Designing a minibinder against an SMI1/KNR4 family protein

A tryptophan on one of the target's helices offers its broad ring to both helices of a 66-residue minibinder. The target is an SMI1/KNR4 family protein from uncultured Oscillibacter sp.

Target sequence: MNALDMFLEPHSEPGVTEEEFRDFEAAYGVVLPEDMKEFYRKQNGGFFREGREYFIDDDEYALPLAEFHGLTRTFHPHILTIEHMLKWQRADGFLPRHLVPFCSDQSGDSYFIEAGGGSNHWVYYIFHEEYDEFLNSFLEHPEDCRAAKSFTDFLEKIHTR

Starting binder: VSEKETKDFLNELRFMQIDLNWYIGALKILVRRGSKKKDIKEMLQYVIDVSEEIAELMKDFEKKLG

This is the structural model for those sequences.
């Protein structure tokens, strides 16, 4: 049983196809990490299960996780996709183009992964309400915003309290 | 009101709340930066649309309470 089966509510939408990955990567000029693609091939996002609270950080102010966003198709009518979030981030330029959002907490703050085609795939936690202030701090001290070293590391850090 | 109706209400509210918070955050940034009026209006419309959906969810749940 993989981490996806442990954390997420199942749904009937198929996983992401190779054509969908290719089209997304070409459209946005990103290279999604292979371990992220392996996760999304199995299930195109999903809600975290009710009845438990799942966390990345032990900080007392950390909020529980809510969902992994679907890539371009939604698994539910009112759910933001990675594509929708990325389009808005780029249209106004309020985050670097190589950062791709994929998971949000219950407040709507998101985790972003490096998808620039390099060897690093750091995961960052970014408060969406204060992107300008957070972006400046991120550019100066990105290590302070890091939540995980890779998509796989992110999955391994998901825990209950 | 049943346990299932309560759970369904709380689940839908949670997801609408996540969307609303994201759109409001994006709207604040666009306004603060003095972005194009077209972009501000479009984001404002997303906020309005989700807010109206939340209001309808609330009214439906209130009806179930009696």
């Amino acid at each position: 049983m993989n981490a996806l089966d442990m954390f997420l509510e199942p749904h009937s939408e198929p996983g992401v196809t190779e054509e969908e990955f290719r089209d997304f990567e070409a459209a946005y000029g990103v290279v999604l990490p292979e371990d992220m693609k392996e996760f999304y091939r199995k299930q195109n996002g999903g809600f975290f299960r009710e009845g438990r609270e799942y966390f990345i950080d032990d900080d007392e102010y950390a909020l529980p996780l809510a969902e992994f966003h679907g890539l371009t198709r939604t698994f539910h009518p009112h759910i933001l996709t990675i594509e929708h979030m990325l389009k808005w981030q780029r249209a106004d330029g309020f985050l670097p183009r190589h950062l791709v959002p994929f998971c949000s907490d219950q407040s709507g703050d998101s985790y972003f992964i490096e998808a620039g085609g390099g060897s690093n795939h750091w995961v960052y936690y970014i408060f969406h309400e204060e992107y300008d202030e957070f972006l400046n701090s991120f550019l100066e001290h990105p290590e302070d915003c890091r939540a995980a070293k890779s998509f796989t590391d992110f999955l391994e850090k998901i825990h209950t309290r | 009101v049943s346990e299932k109706e309560t759970k369904d209400f709380l689940n839908e509210l949670r997801f609408m709340q996540i969307d609303l918070n994201w759109y409001i955050g994006a709207l604040k940034i666009l306004v603060r930066r003095g972005s194009k009026k077209k972009d501000i209006k479009e984001m404002l419309q997303y906020v309005i649309d989700v807010s109206e959906e939340i209001a309808e969810l609330m009214k439906d749940f209130e009806k179930k309470l009696g």

That tryptophan is Trp88, and the site around it includes the target's Phe47, His78, His84 and Phe94. Each trial makes swaps in the parent sequence, the best binder so far, which is replaced only by an improvement. All structures and binding effects are computed, not measured, and may be mistaken.

1. Swapping Leu30 to Ile is predicted to be neutral. The leucine, in the binder's first helix, rests against target Trp88. The isoleucine cannot be placed reliably, so whether it keeps that contact is unclear.

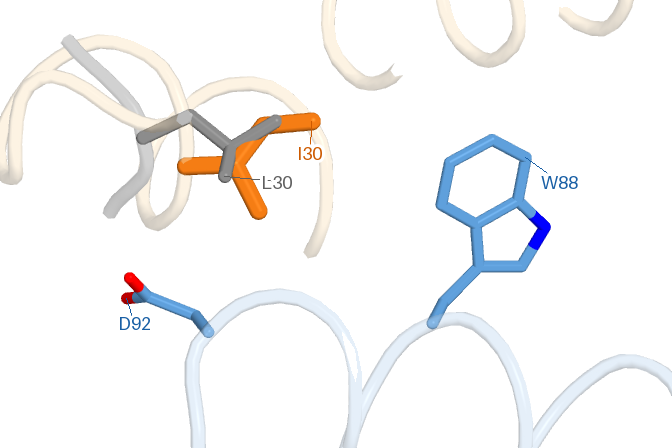
Leu30 to Ile, with the old side chain gray, the new one orange, and target Trp88 and Asp92 blue. In every panel, a dashed line is a polar contact in that particular model; the text goes by what most predictions agree on, which may be fewer bonds.

2. Ile18 to Met, in the first helix, is predicted to boost binding and enters the parent sequence. Isoleucine touches target Ala66 and Gln106, whereas methionine keeps only Ala66. Elsewhere, binder Glu42 gains a salt bridge to target Lys87. The contacts at position 18 do not explain the gain.

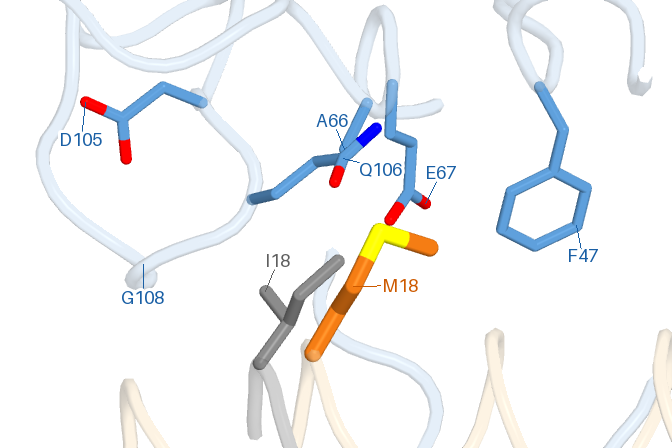
Ile18 to Met beside target Phe47, Ala66, Glu67 and Gln106.

3. With Arg14 to Val, Leu30 to Gln and Arg33 to His, computed binding goes down. The arginines form salt bridges with target Glu50 and Asp132, and the leucine covers target Trp88. Removing charge pairs and a nonpolar contact could be costly, but the new side chains' positions are uncertain.

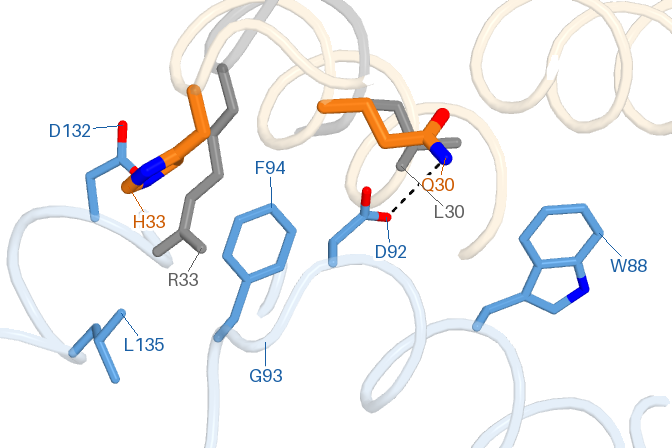
Arg33 to His and Leu30 to Gln near target Trp88, Phe94 and Asp132.

4. Val50 to Ile, in the second helix, leaves computed binding about level. Valine makes no lasting contact, and the longer isoleucine only grazes target His78. Contacts from binder Asn11 to target Glu50 and binder Glu42 to target Lys87 disappear.

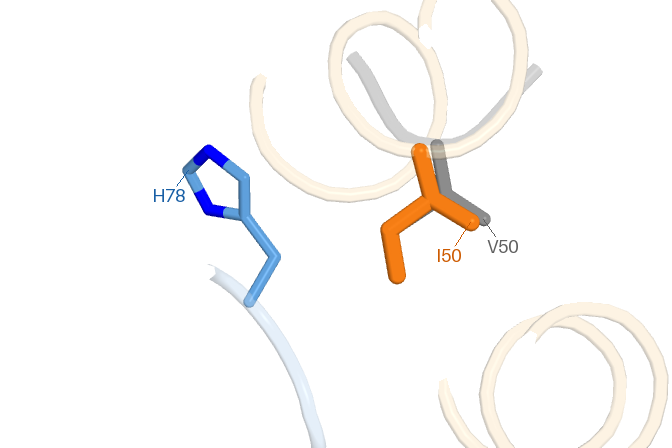
Val50 to Ile next to target His78.

5. Tyr23 to His is predicted to boost binding greatly, and it is carried forward. Both first-helix side chains hydrogen bond to target His84, though histidine gives up tyrosine's packing there and on target Leu80. Binder Asp19 gains a hydrogen bond to target His78, and binder Trp22 now meets His84. The smaller ring may let its neighbours settle closer.

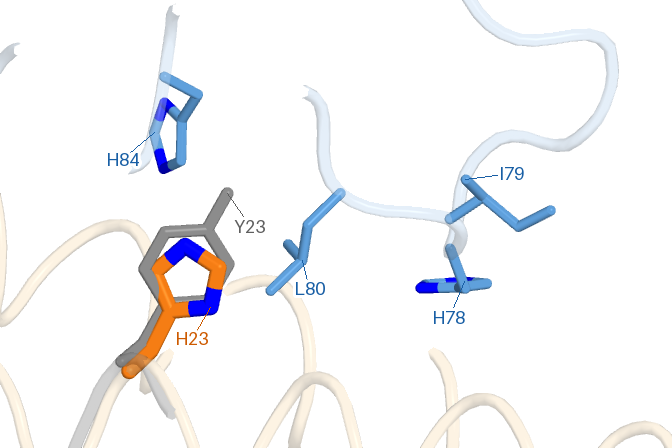
Tyr23 to His among target His78, Ile79, Leu80 and His84.

6. Together, Phe15 to Met, Ala26 to Ile and Tyr46 to Lys are predicted to be neutral. Methionine keeps target Phe47 and His76 and adds Ile79, isoleucine reaches target Trp88, and lysine retains tyrosine's partners. Binder Arg32 loses its salt bridge to target Asp132, so gains and losses may cancel.

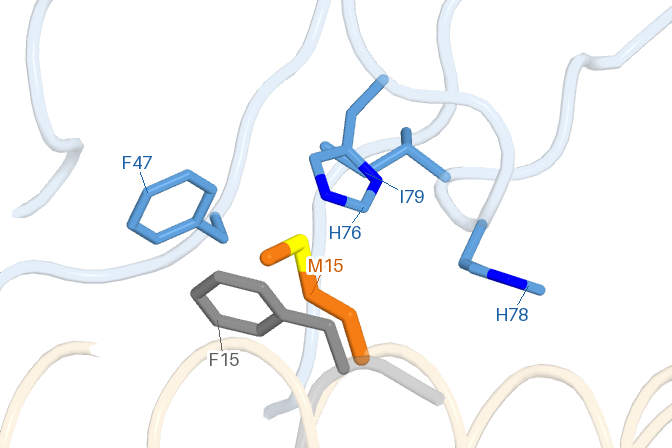
Phe15 to Met near target Phe47, His76 and Ile79.

7. After Ser35 to His, Tyr46 to Lys and Glu53 to Thr, computed binding goes down sharply. In the binder's loop, histidine preserves serine's hydrogen bond to target Asp92, and lysine still lies against target His84 and Trp88. The short threonine loses glutamate's hydrogen bond to target His78, while packing elsewhere on target Phe94 and Trp88 thins. These losses may matter, but no swap is isolated.

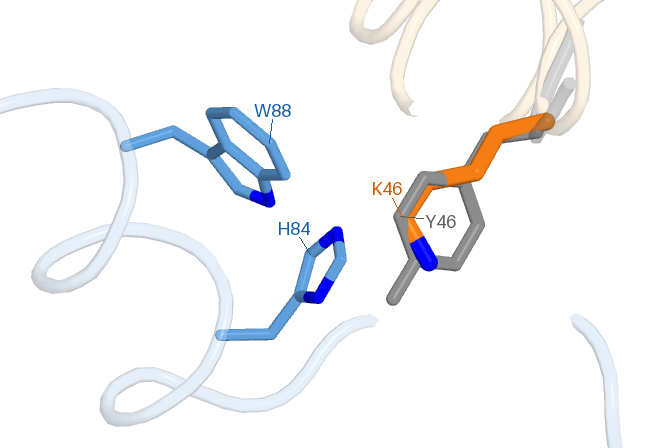
Tyr46 to Lys beside target His84 and Trp88.

8. Combining Phe15 to Thr, Asn21 to His and Ile29 to Trp is predicted to be deleterious. Threonine trades target His76 for His78, position 21 shifts its hydrogen bonding from target Gln106 to His128, and tryptophan exchanges target His128 for Gln89. Less nonpolar surface at 15 or excess bulk at 29 could be responsible.

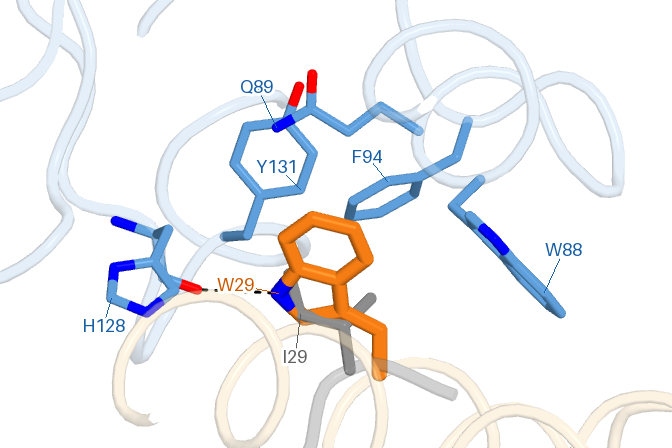
Ile29 to Trp among target Gln89, Phe94, His128 and Tyr131.

9. Leu30 to Trp is predicted to diminish binding. The larger ring keeps target Trp88 and adds Ala91, but binder Trp22 loses target His84 and Gly108, and binder Arg32 loses its bridge to target Asp132. Bulk here seems to disturb the fit elsewhere.

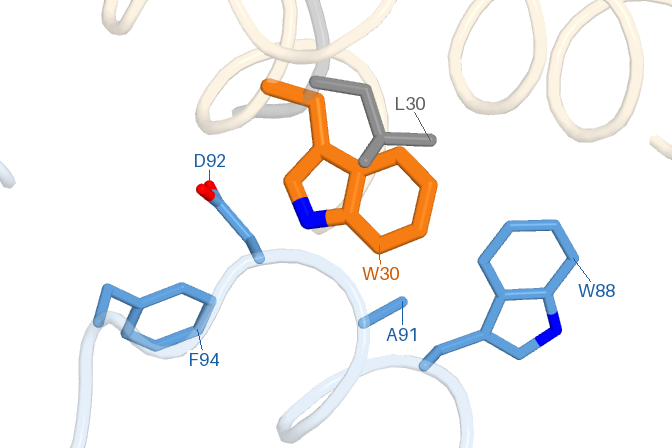
Leu30 to Trp near target Trp88, Ala91 and Phe94.

10. With Ile29 to Met, computed binding hardly moves. Methionine gives up target His128 but stays against Phe94 and Tyr131, suggesting that either medium-sized nonpolar side chain suits this aromatic patch.

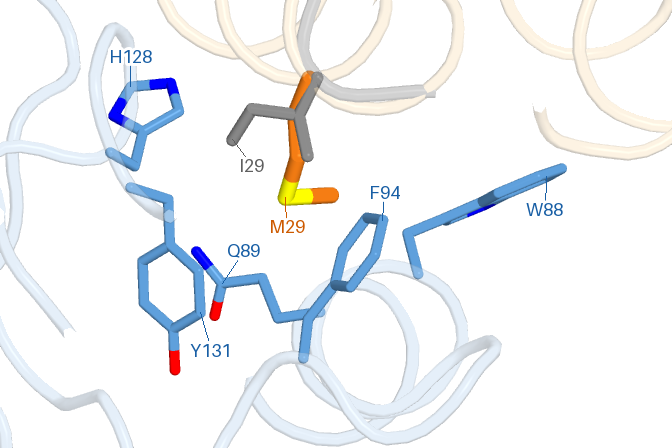
Ile29 to Met beside target Phe94, His128 and Tyr131.

11. Asn11 to Glu, Met18 to Glu and Val50 to Leu are jointly predicted to be strongly deleterious. Position 11 loses its hydrogen bond to target Glu50 and sits near target Glu9. Position 18 sheds much of its packing and approaches target Glu67, while leucine meets target His78. Repulsion between acidic side chains is a likely cause.

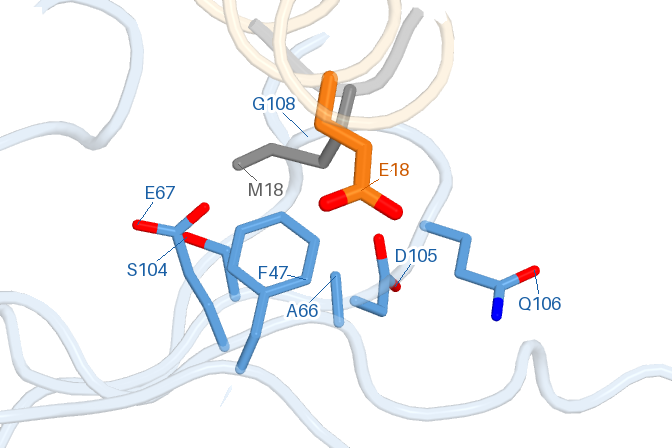
Met18 to Glu near target Phe47, Ala66 and Glu67.

12. Changing Met16 to Phe in the first helix is predicted to be neutral. The ring keeps target His78 and adds Pro77. Binder Glu12 moves its hydrogen bond from target His76 to His78, and binder Glu53 loses its own bond to His78, perhaps offsetting the added packing.

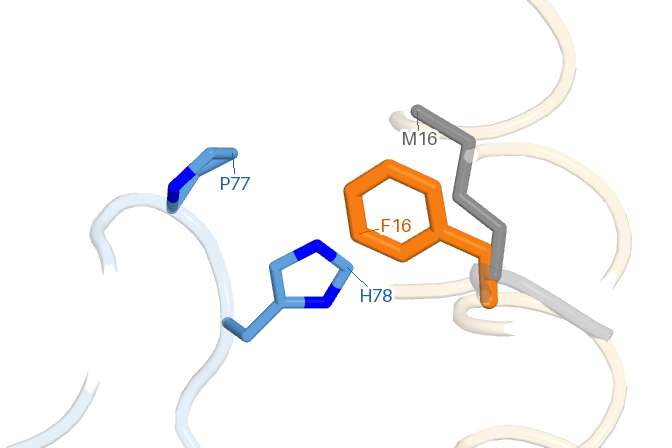
Met16 to Phe beside target Pro77 and His78.

13. Met18 to Ile leaves computed binding essentially unchanged. Isoleucine holds target Ala66 and Gln106 and gains Phe47, but lets go of Glu67, Leu80 and Gly108. Since this reverses trial 2 without a clear cost, methionine's advantage may depend on its surroundings, which now include binder His23.

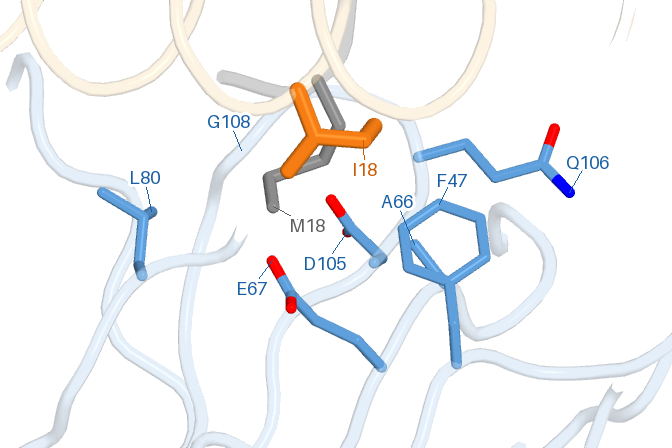
Met18 to Ile among target Phe47, Ala66, Leu80 and Gln106.

14. Arg33 to Ile, late in the first helix, is predicted to have little effect. The salt bridge to target Asp132 goes, but contact with target Phe94 remains and binder Arg32 leans on Asp132. That neighbouring arginine may compensate.

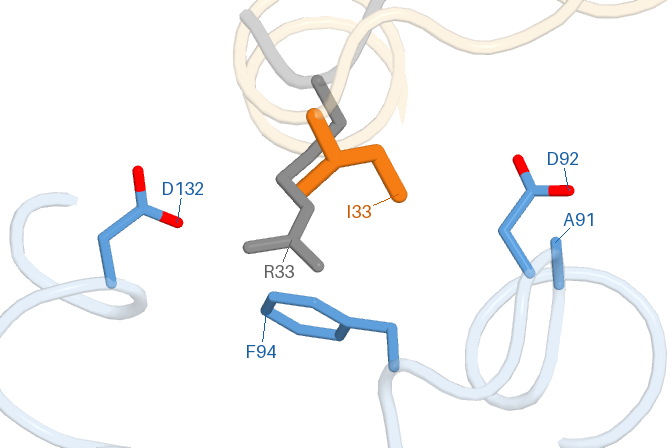
Arg33 to Ile near target Phe94 and Asp132.

15. With Phe15 to Met, Gln17 to Thr and Ile29 to Met, computed binding goes up, and all three join the parent sequence. Met15 adds target Ile79 to Phe47 and His76, Met29 keeps target Phe94 and Tyr131 but drops His128, and neither residue at 17 makes a stable contact. The flexible Met15 may fit better, but both methionines appear in neutral trials (6 and 10), so credit belongs to the combination.

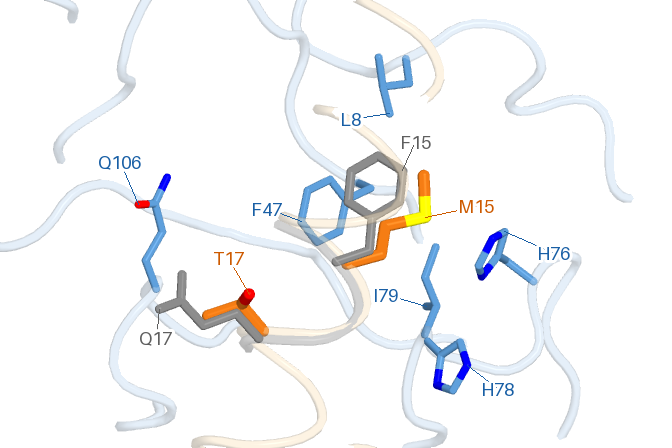
Phe15 to Met and Gln17 to Thr near target Phe47, His76, Ile79 and Gln106.

16. Met18 to Arg is predicted to diminish binding severely. Arginine forms a salt bridge with target Glu67 and a hydrogen bond to the backbone of target His78, yet loses methionine's contacts with target Phe47, Ser104 and Gly108. Enclosing a long, charged side chain probably costs more than these bonds repay.

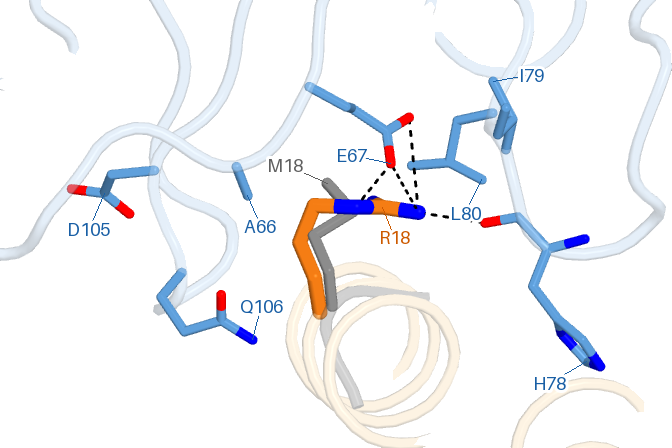
Met18 to Arg among target Ala66, Glu67, His78 and Leu80.

17. Tyr46 to Phe, in the second helix, is predicted to be deleterious. The ring keeps target His84 and Trp88 and adds Ile79, while binder Glu12 loses target His76 and binder Arg14 moves from target Phe47 to Gln106. The hydroxyl appears useful, though the local contacts do not show why.

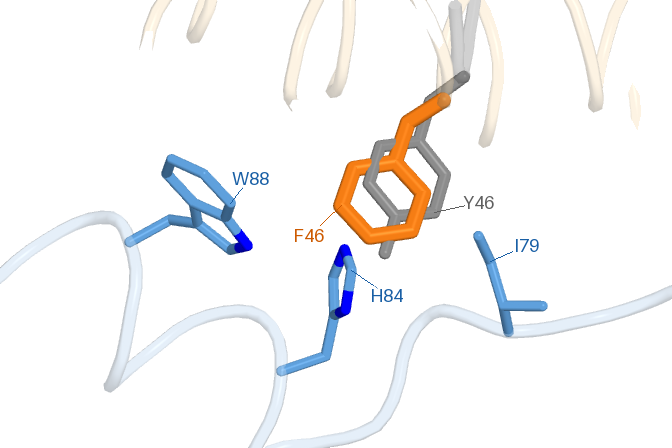
Tyr46 to Phe beside target Ile79, His84 and Trp88.

The best design comes from trial 15 and carries Phe15 to Met, Gln17 to Thr, Ile18 to Met, Tyr23 to His and Ile29 to Met. Its predicted binding is far better than the starting binder's, and its interface is modelled with confidence.

Final binder: VSEKETKDFLNELRMMTMDLNWHIGALKMLVRRGSKKKDIKEMLQYVIDVSEEIAELMKDFEKKLG

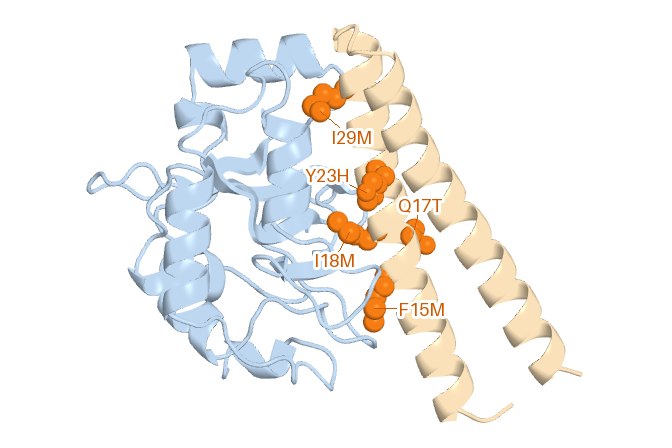
The final complex, with the target pale blue, the binder pale orange and side chains that differ from the start as orange spheres.

The predictions favor a binder that surrounds target Trp88 with Trp22, Leu30, Met43 and Tyr46, and that offers hydrogen bonds to the target's histidines: binder His23 to His84, and binder Asp19 and Glu53 to His78. Histidine at 23 has the strongest support from a single swap, whereas positions 19, 22 and 43 are never varied. Medium-sized nonpolar side chains are favored at binder position 15 against target Phe47, at 18 against target Ala66, and at 29 against target Phe94 and Tyr131.

The predictions argue against charge at binder position 18, clearly for arginine and less certainly for glutamate, which is tried only in combination. They also disfavor tryptophan at 30, losing the hydroxyl at 46 and, probably, acidic side chains beside the target's glutamates. An added contact seems worth having only if the rest of the interface keeps its fit.